# Reviewing a minibinder for a Streptomyces beta-trefoil lectin domain

This site, on a ricin-type beta-trefoil lectin domain protein from Streptomyces, poses a problem of mixed chemistry. Aromatic and aliphatic side chains lie among charged groups and open backbone, so a binder must cover nonpolar surface without leaving buried polar groups unpaired.

Target sequence: MCLDVRGGTFSNGVDVITARCRAGAPAQQWRLDDMGLLHNAANPGYCMDARGSTGDGVGIWSCSAFGRAEGDNLVFSTDATGRIKPRIAPGYAVTSRSGGPGAPVAFGRTGPAAEQRWNEPTG

The starting design is an 89-residue minibinder that meets the site with two helices, a loop and a terminal strand.

Starting sequence: KKRKKLSKKERKIKKIRRILREILEYFDDDDDDEHFFVYLLALEMEPKGGISIKKLKKALRKFRKMSEKEKEKVIEKMWRGKNFQFTLQ

The two are predicted to dock like this:
Amino acid sequence: MCLDVRGGTFSNGVDVITARCRAGAPAQQWRLDDMGLLHNAANPGYCMDARGSTGDGVGIWSCSAFGRAEGDNLVFSTDATGRIKPRIAPGYAVTSRSGGPGAPVAFGRTGPAAEQRWNEPTG
Amino acid sequence: KKRKKLSKKERKIKKIRRILREILEYFDDDDDDEHFFVYLLALEMEPKGGISIKKLKKALRKFRKMSEKEKEKVIEKMWRGKNFQFTLQ
């Protein structure tokens, strides 16, 4: 399962989901920059978004929001175990939920669960 | 527990966000390419002596005169690096 953008659609508020991994699928590829923004490769003007609450799931939003008051919602880091962690909720990580392909991801409390362990591409 | 001052990365983040806020009203609200171009240019300028709003606005005016194909090439050239596919382990 890979992180993906629902419907391949780029507008503010679209969900990040899990989907079957597809080789060379730009919407399943992300780039973390030095500011901590995770740009989607299909439309690098859109960034992963932690939204305003850990209960609201994970989405995308225009990266231009980085300069706005809520811009910290777009800031992430990765850790050595492969967790994707939001700056606004450092005790949480992006977590796969049951429901199979198409299910939205959410934030779960940081822990050892395999559902928070995302492989990085090796080139 | 000891609280640390802002890290070098955090200071850079704050600076970039402030610059973007100051220039936001100069953008066409519906043009994500303009926002992304200015963001990328600010990232290039910051380590080379700082970010100038005047220079960003001048560069944006030049960018606006480009065709869509030319804009895509400029952004692609500035946006180099590796992409990641996040695969559940």

Every structure and binding effect described here is computed, not measured. Each mutant is built on and compared with the reference, the best design so far. Target residues are labelled as such, and all others belong to the binder.

## 1. Arg17Asp and Leu43Tyr

On this prediction, Arg17Asp with Leu43Tyr would make binding much weaker. In the first helix, Arg17 forms a salt bridge with target Asp72, while Leu43, in the second, rests against target Met35. The mutant cannot be placed reliably, so charge repulsion at 17 and crowding at 43 are only plausible causes.

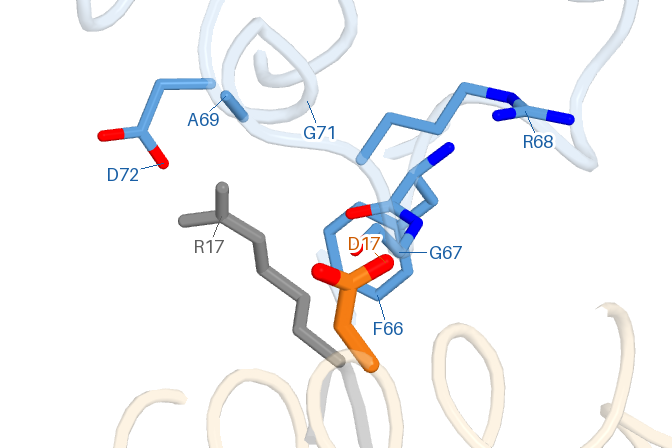
Arg17Asp is overlaid on the earlier pose near target Phe66, Arg68 and Asp72, with the old side chain gray, the new one orange and target residues blue. Each close-up shows one of several predicted models, with close polar atoms joined by dashes; only those that persist from model to model count as bonds in the text.

## 2. Asp32Gln and Leu88Asn

The predicted effect of Asp32Gln with Leu88Asn on binding is favorable, and this mutant becomes the reference. In the second helix, Asp32 hydrogen-bonds to target Tyr46, whereas Gln32 lies against that ring and bonds to target Ser62. On the strand, Asn88 keeps the backbone pairing with target Met1 and trades some of leucine's packing for hydrogen bonds to target Ser96 and Glu115. Either amide may suit its polar surroundings better.

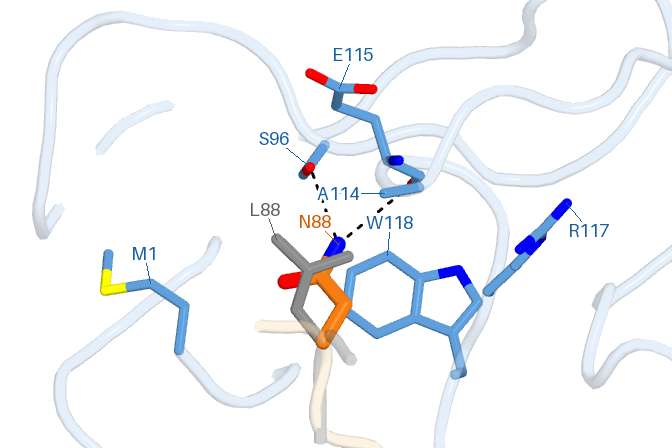
Leu88Asn is shown with target Met1, Ser96, Glu115 and Trp118.

## 3. Arg17Gln and Gln85Arg

The Arg17Gln and Gln85Arg mutant outperforms the reference in modelled binding, and both swaps carry forward. Gln17 replaces the salt bridge to target Asp72 with a hydrogen bond and stays against target Phe66. On the strand, Arg85 gives up a hydrogen bond to target Gln28 but extends its packing to target Gln29. The benefit cannot be assigned to either swap alone.

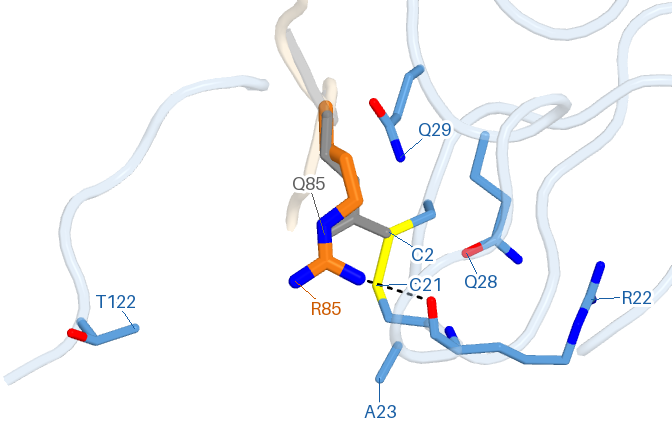
Gln85Arg is shown with target Cys2, Arg22, Gln28 and Gln29.

## 4. Lys14Arg and Trp79Tyr

As computed, Lys14Arg with Trp79Tyr would weaken binding. Lys14, in the first helix, sits near the like charge of target Arg87, while Arg14 finds no lasting partner. In the loop, Trp79 covers target Arg31, Asp33, His39 and Pro44. The smaller tyrosine loses the aspartate and proline, which may explain the decline.

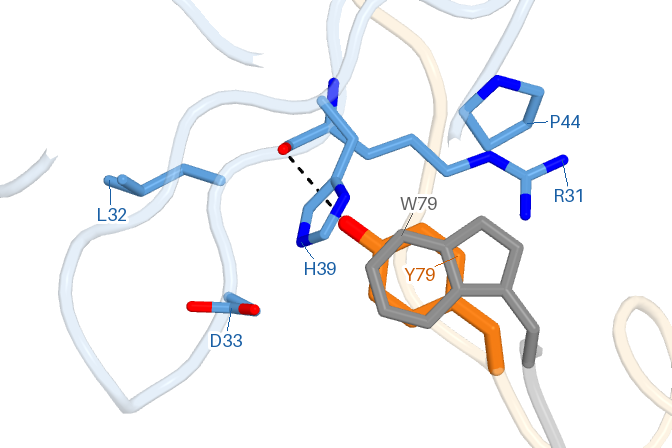
Trp79Tyr is shown with target Arg31, Asp33, His39 and Pro44.

## 5. Lys9Tyr and Trp79Tyr

For Lys9Tyr with Trp79Tyr, the expected effect on binding is unfavorable. In the first helix, position 9 shifts its hydrogen bond from the backbone of target Asp34 to that of target Met35 and adds packing there. Tyr79 again covers less than tryptophan, making it the likelier liability.

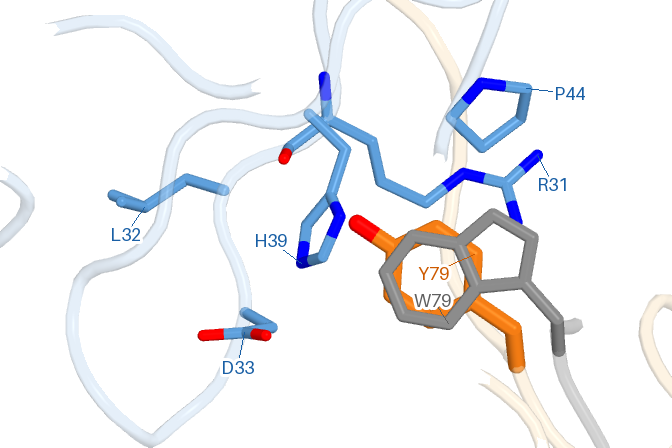
Trp79Tyr appears beside target Arg31, His39 and Pro44.

## 6. Leu43Val and Phe86His

The Leu43Val and Phe86His mutant falls far below the reference in predicted binding. The strand's Phe86 sits among target Leu3, Trp30, Leu38, Ile84 and Trp118. His86 holds no stable contact, Val43 only grazes target Met35, and the binder shifts position. A polar ring probably suits this hydrophobic pocket poorly, though the shorter valine may contribute.

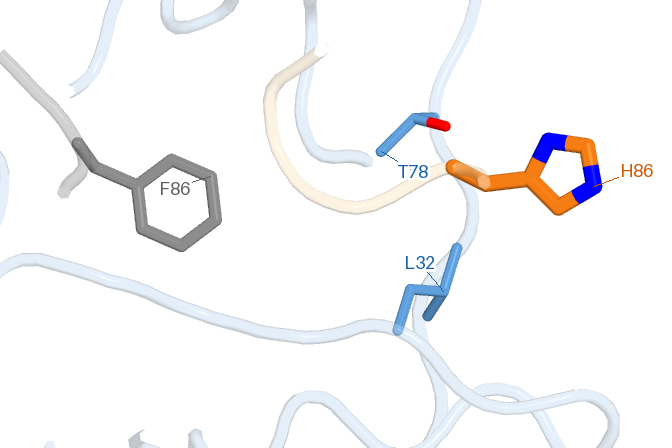
Phe86His is shown near target Leu32 and Thr78, with the old binder overlaid on the new pose.

## 7. Gln17Arg and Arg85Glu

On this prediction, Gln17Arg with Arg85Glu would make binding far weaker. Arg17 regains its salt bridge with target Asp72, but Glu85 hardly reaches target Cys2, Gln28 and Gln29, where arginine packs. The loss exceeds the gain in mutant 3, suggesting that glutamate at 85 has a cost beyond the reversal at 17.

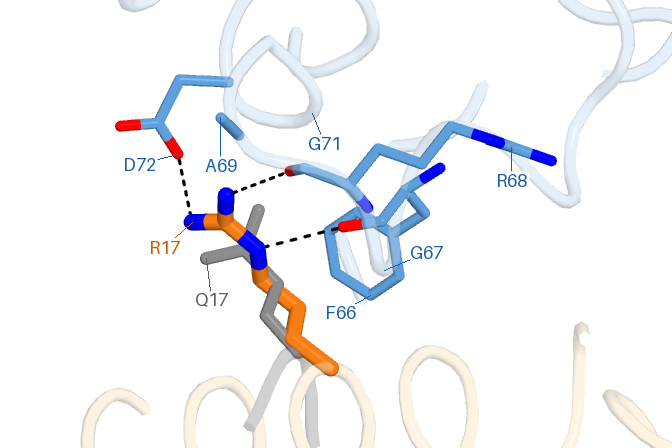
Gln17Arg is shown with target Phe66, Arg68 and Asp72.

## 8. Lys14Arg and Arg80Thr

The computed effect of Lys14Arg with Arg80Thr on binding is strongly unfavorable. Arg14 now pairs with target Asp72, but Thr80, in the loop, loses the backbone hydrogen bond that Arg80 makes to target Arg31. Gln32 also parts from target Tyr46 and Ser62. These losses may outweigh the new charge pairing.

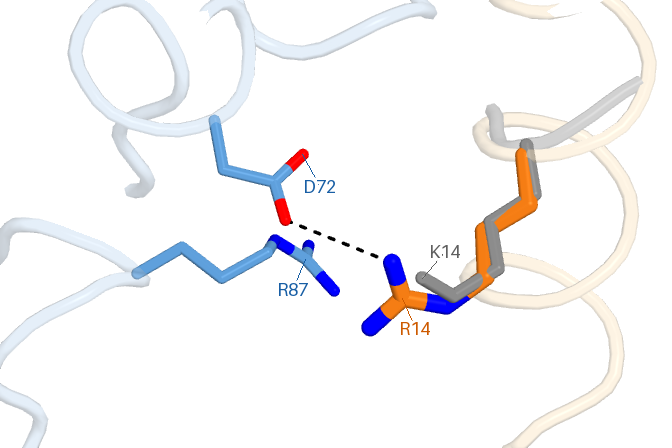
Lys14Arg is shown with target Asp72 and Arg87.

## 9. Leu24Phe and Pro47Arg

The Leu24Phe and Pro47Arg mutant surpasses the reference in predicted binding and replaces it. In the first helix, Leu24 only brushes target Ser64, and Phe24 has no persistent contact. In the second, Arg47 adds a salt bridge to target Asp34 where proline has no partner. That pairing, or a more regular helix without proline, could explain the gain, although neither swap is tested alone.

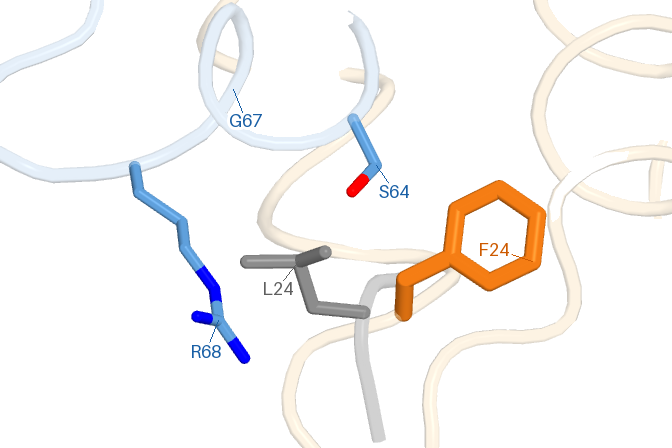
Leu24Phe is shown with target Ser64, Gly67 and Arg68.

## 10. Met45Leu and Trp79Tyr

As modelled, Met45Leu with Trp79Tyr would make binding weaker. Position 45, in the second helix, engages the target with neither side chain. Tyr79 retains target Pro44 this time but still misses target Asp33. Its decline alongside three different companion swaps suggests a preference for the larger indole ring.

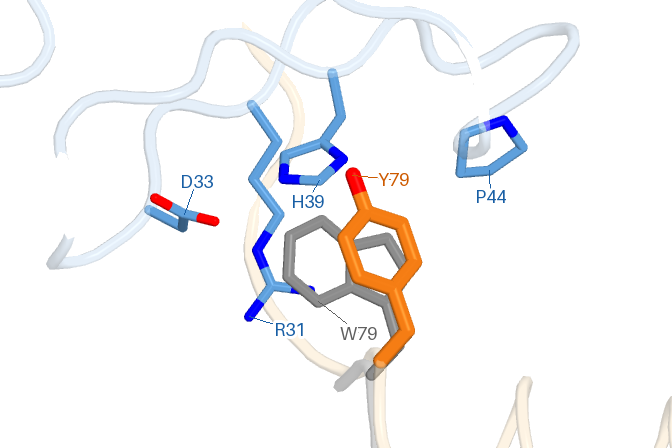
Trp79Tyr is drawn among target Arg31, Asp33, His39 and Pro44.

## 11. Arg21Lys and Phe86Leu

The predicted effect of Arg21Lys with Phe86Leu on binding is unfavorable. Either residue at 21, in the first helix, merely skims target Gly67. Leu86 preserves the backbone pairing with target Leu3 but loses target Leu38 and Trp118. Leucine is hydrophobic but seems too small to fill the pocket.

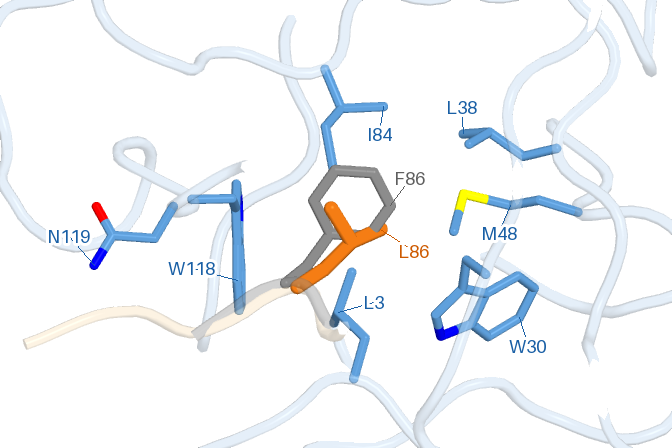
Phe86Leu is shown with target Leu3, Trp30, Leu38, Ile84 and Trp118.

## 12. Ile13Tyr and Gln32Ser

The Ile13Tyr and Gln32Ser mutant greatly underperforms the reference in computed binding. In the first helix, Tyr13 keeps isoleucine's contacts with target Met35 and Phe66 and adds a hydrogen bond to target Arg87. Ser32 loses target Tyr46 and Ser62, probably because it is too short. That is the visible loss, although tyrosine's bulk could also carry a cost.

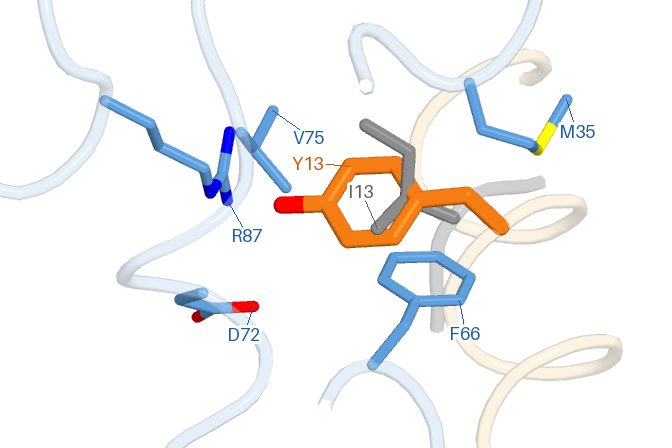
Ile13Tyr is shown with target Met35, Phe66 and Arg87.

## 13. Gln17Met and Asn88Asp

On this prediction, Gln17Met with Asn88Asp would weaken binding sharply. Met17 still touches target Phe66 but forfeits glutamine's hydrogen bonds to that residue's backbone and to target Asp72. Asp88 stays paired with target Met1 but loses its bond to target Ser96. Both swaps remove a side-chain hydrogen-bond donor, which may be what these positions need.

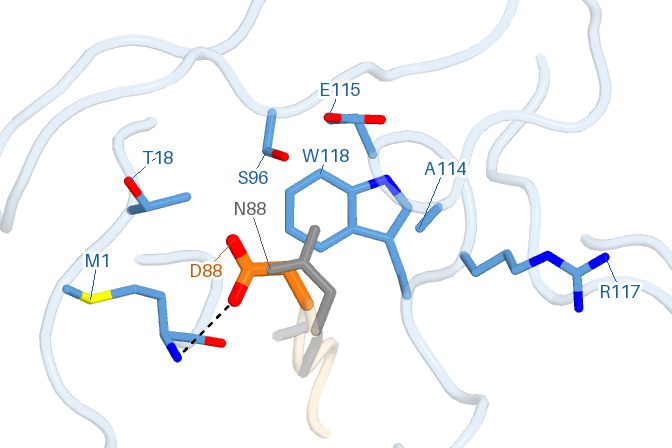
Asn88Asp is shown with target Met1, Ser96, Glu115 and Trp118.

## 14. Lys9Arg and His35Glu

For Lys9Arg with His35Glu, the modelled effect on binding is unfavorable. Position 9 remains marginal to the interface. In the second helix, Glu35 keeps histidine's contact with target Ser64, adds a hydrogen bond to it and forms a salt bridge with target Arg68. These local gains do not explain the result, but contacts lost by Gln32, Phe36 and Trp79 might.

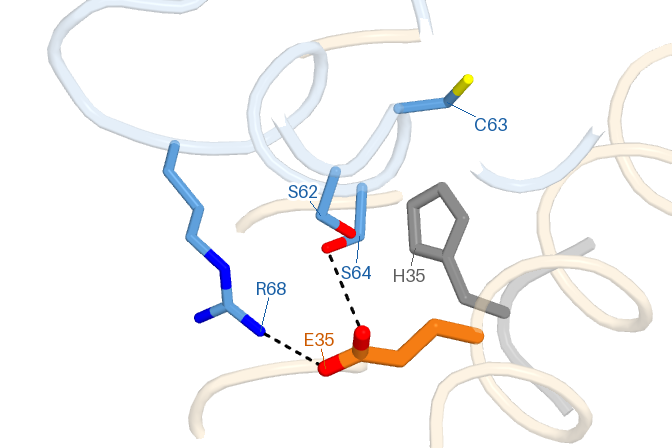
His35Glu is shown with target Ser62, Ser64 and Arg68.

## 15. Phe84His and Arg85His

The Phe84His and Arg85His mutant trails the reference in expected binding. His84 loses phenylalanine's backbone pairing with target Trp30. His85 keeps target Pro121 but releases target Cys2, Gln28 and Gln29. Together, the histidines appear to loosen the start of the strand.

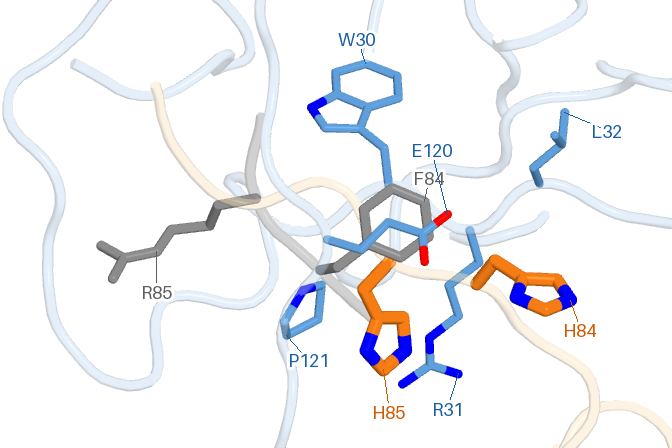
Phe84His and Arg85His are shown near target Trp30, Glu120 and Pro121, with the old binder overlaid on the new pose.

## 16. Glu10Leu and Leu43Ala

As computed, Glu10Leu with Leu43Ala would make binding much weaker. In the first helix, Leu10 still lies against target Arg87 but cannot reproduce glutamate's salt bridge. Ala43 no longer reaches target Met35. Either the lost charge pair or the lost hydrophobic cover could be responsible.

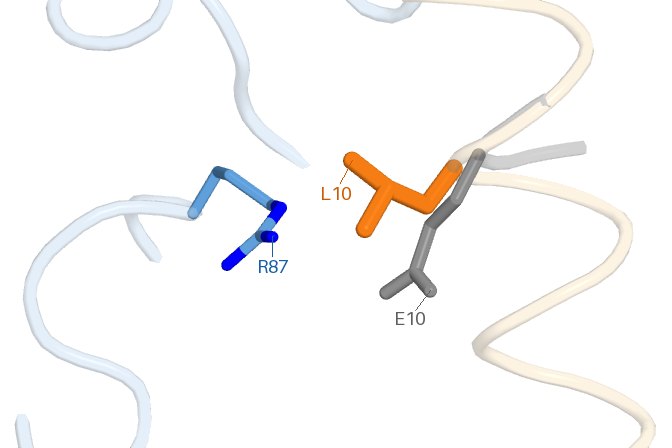
Glu10Leu is shown with target Arg87.

## 17. Glu10Pro and Gln17Glu

The predicted effect of Glu10Pro with Gln17Glu on binding is strongly unfavorable. Pro10 loses the salt bridge to target Arg87 and may distort the helix. Glu17 replaces glutamine's hydrogen bond to target Asp72 with a nearby negative charge, which probably repels it.

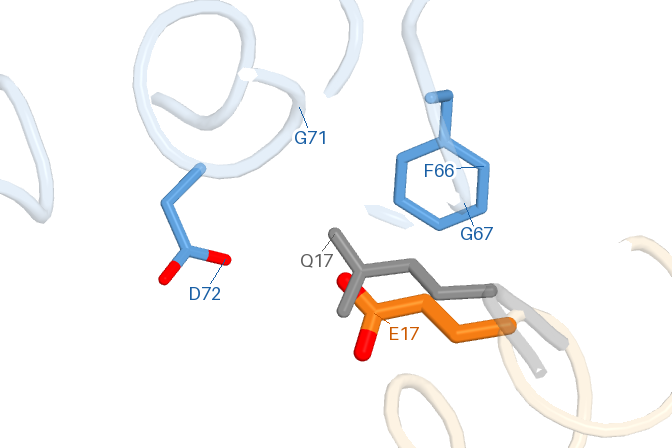
Gln17Glu is shown with target Phe66, Gly67 and Asp72.

## What the predictions favor

The best design is mutant 9, whose modelled interface is confident and whose predicted binding is far better than that of the starting design. It carries Arg17Gln, Leu24Phe, Asp32Gln, Pro47Arg, Gln85Arg and Leu88Asn.

Final sequence: KKRKKLSKKERKIKKIQRILREIFEYFDDDDQDEHFFVYLLALEMERKGGISIKKLKKALRKFRKMSEKEKEKVIEKMWRGKNFRFTNQ

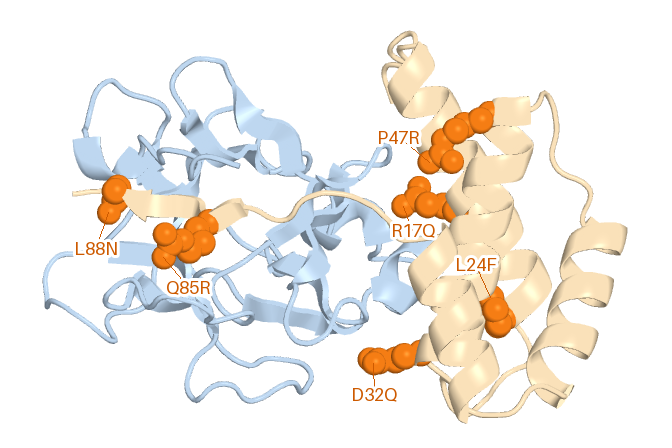
The final complex shows the target in pale blue and the binder in pale orange, with side chains that differ from the start as orange spheres.

Because the swaps come in pairs, preferences at single positions are inferences. The predictions favor a strand that pairs with the target's backbone and fills the hydrophobic pocket with Phe86. Around it they favor Phe84, the long side chain of Arg85 and a neutral amide at 88 facing target Ser96. In the loop, they favor the broad ring of Trp79 and an intact backbone approach to target Arg31.

On the helices, the favored design covers target Met35 and Phe66 with Ile13, Ile16, Leu20, Tyr39 and Leu43. Glutamines at 17 and 32 supply reach and hydrogen bonds, while Glu10 and Arg47 complement the charges of target Arg87 and Asp34.

The predictions argue against acidic residues at 17, 85 and 88, smaller or more polar replacements at 79, 84 and 86, short side chains at 32, resizing Leu43 and removing the charge at 10. An added salt bridge is no guarantee of better predicted binding, particularly when established contacts are lost along with it.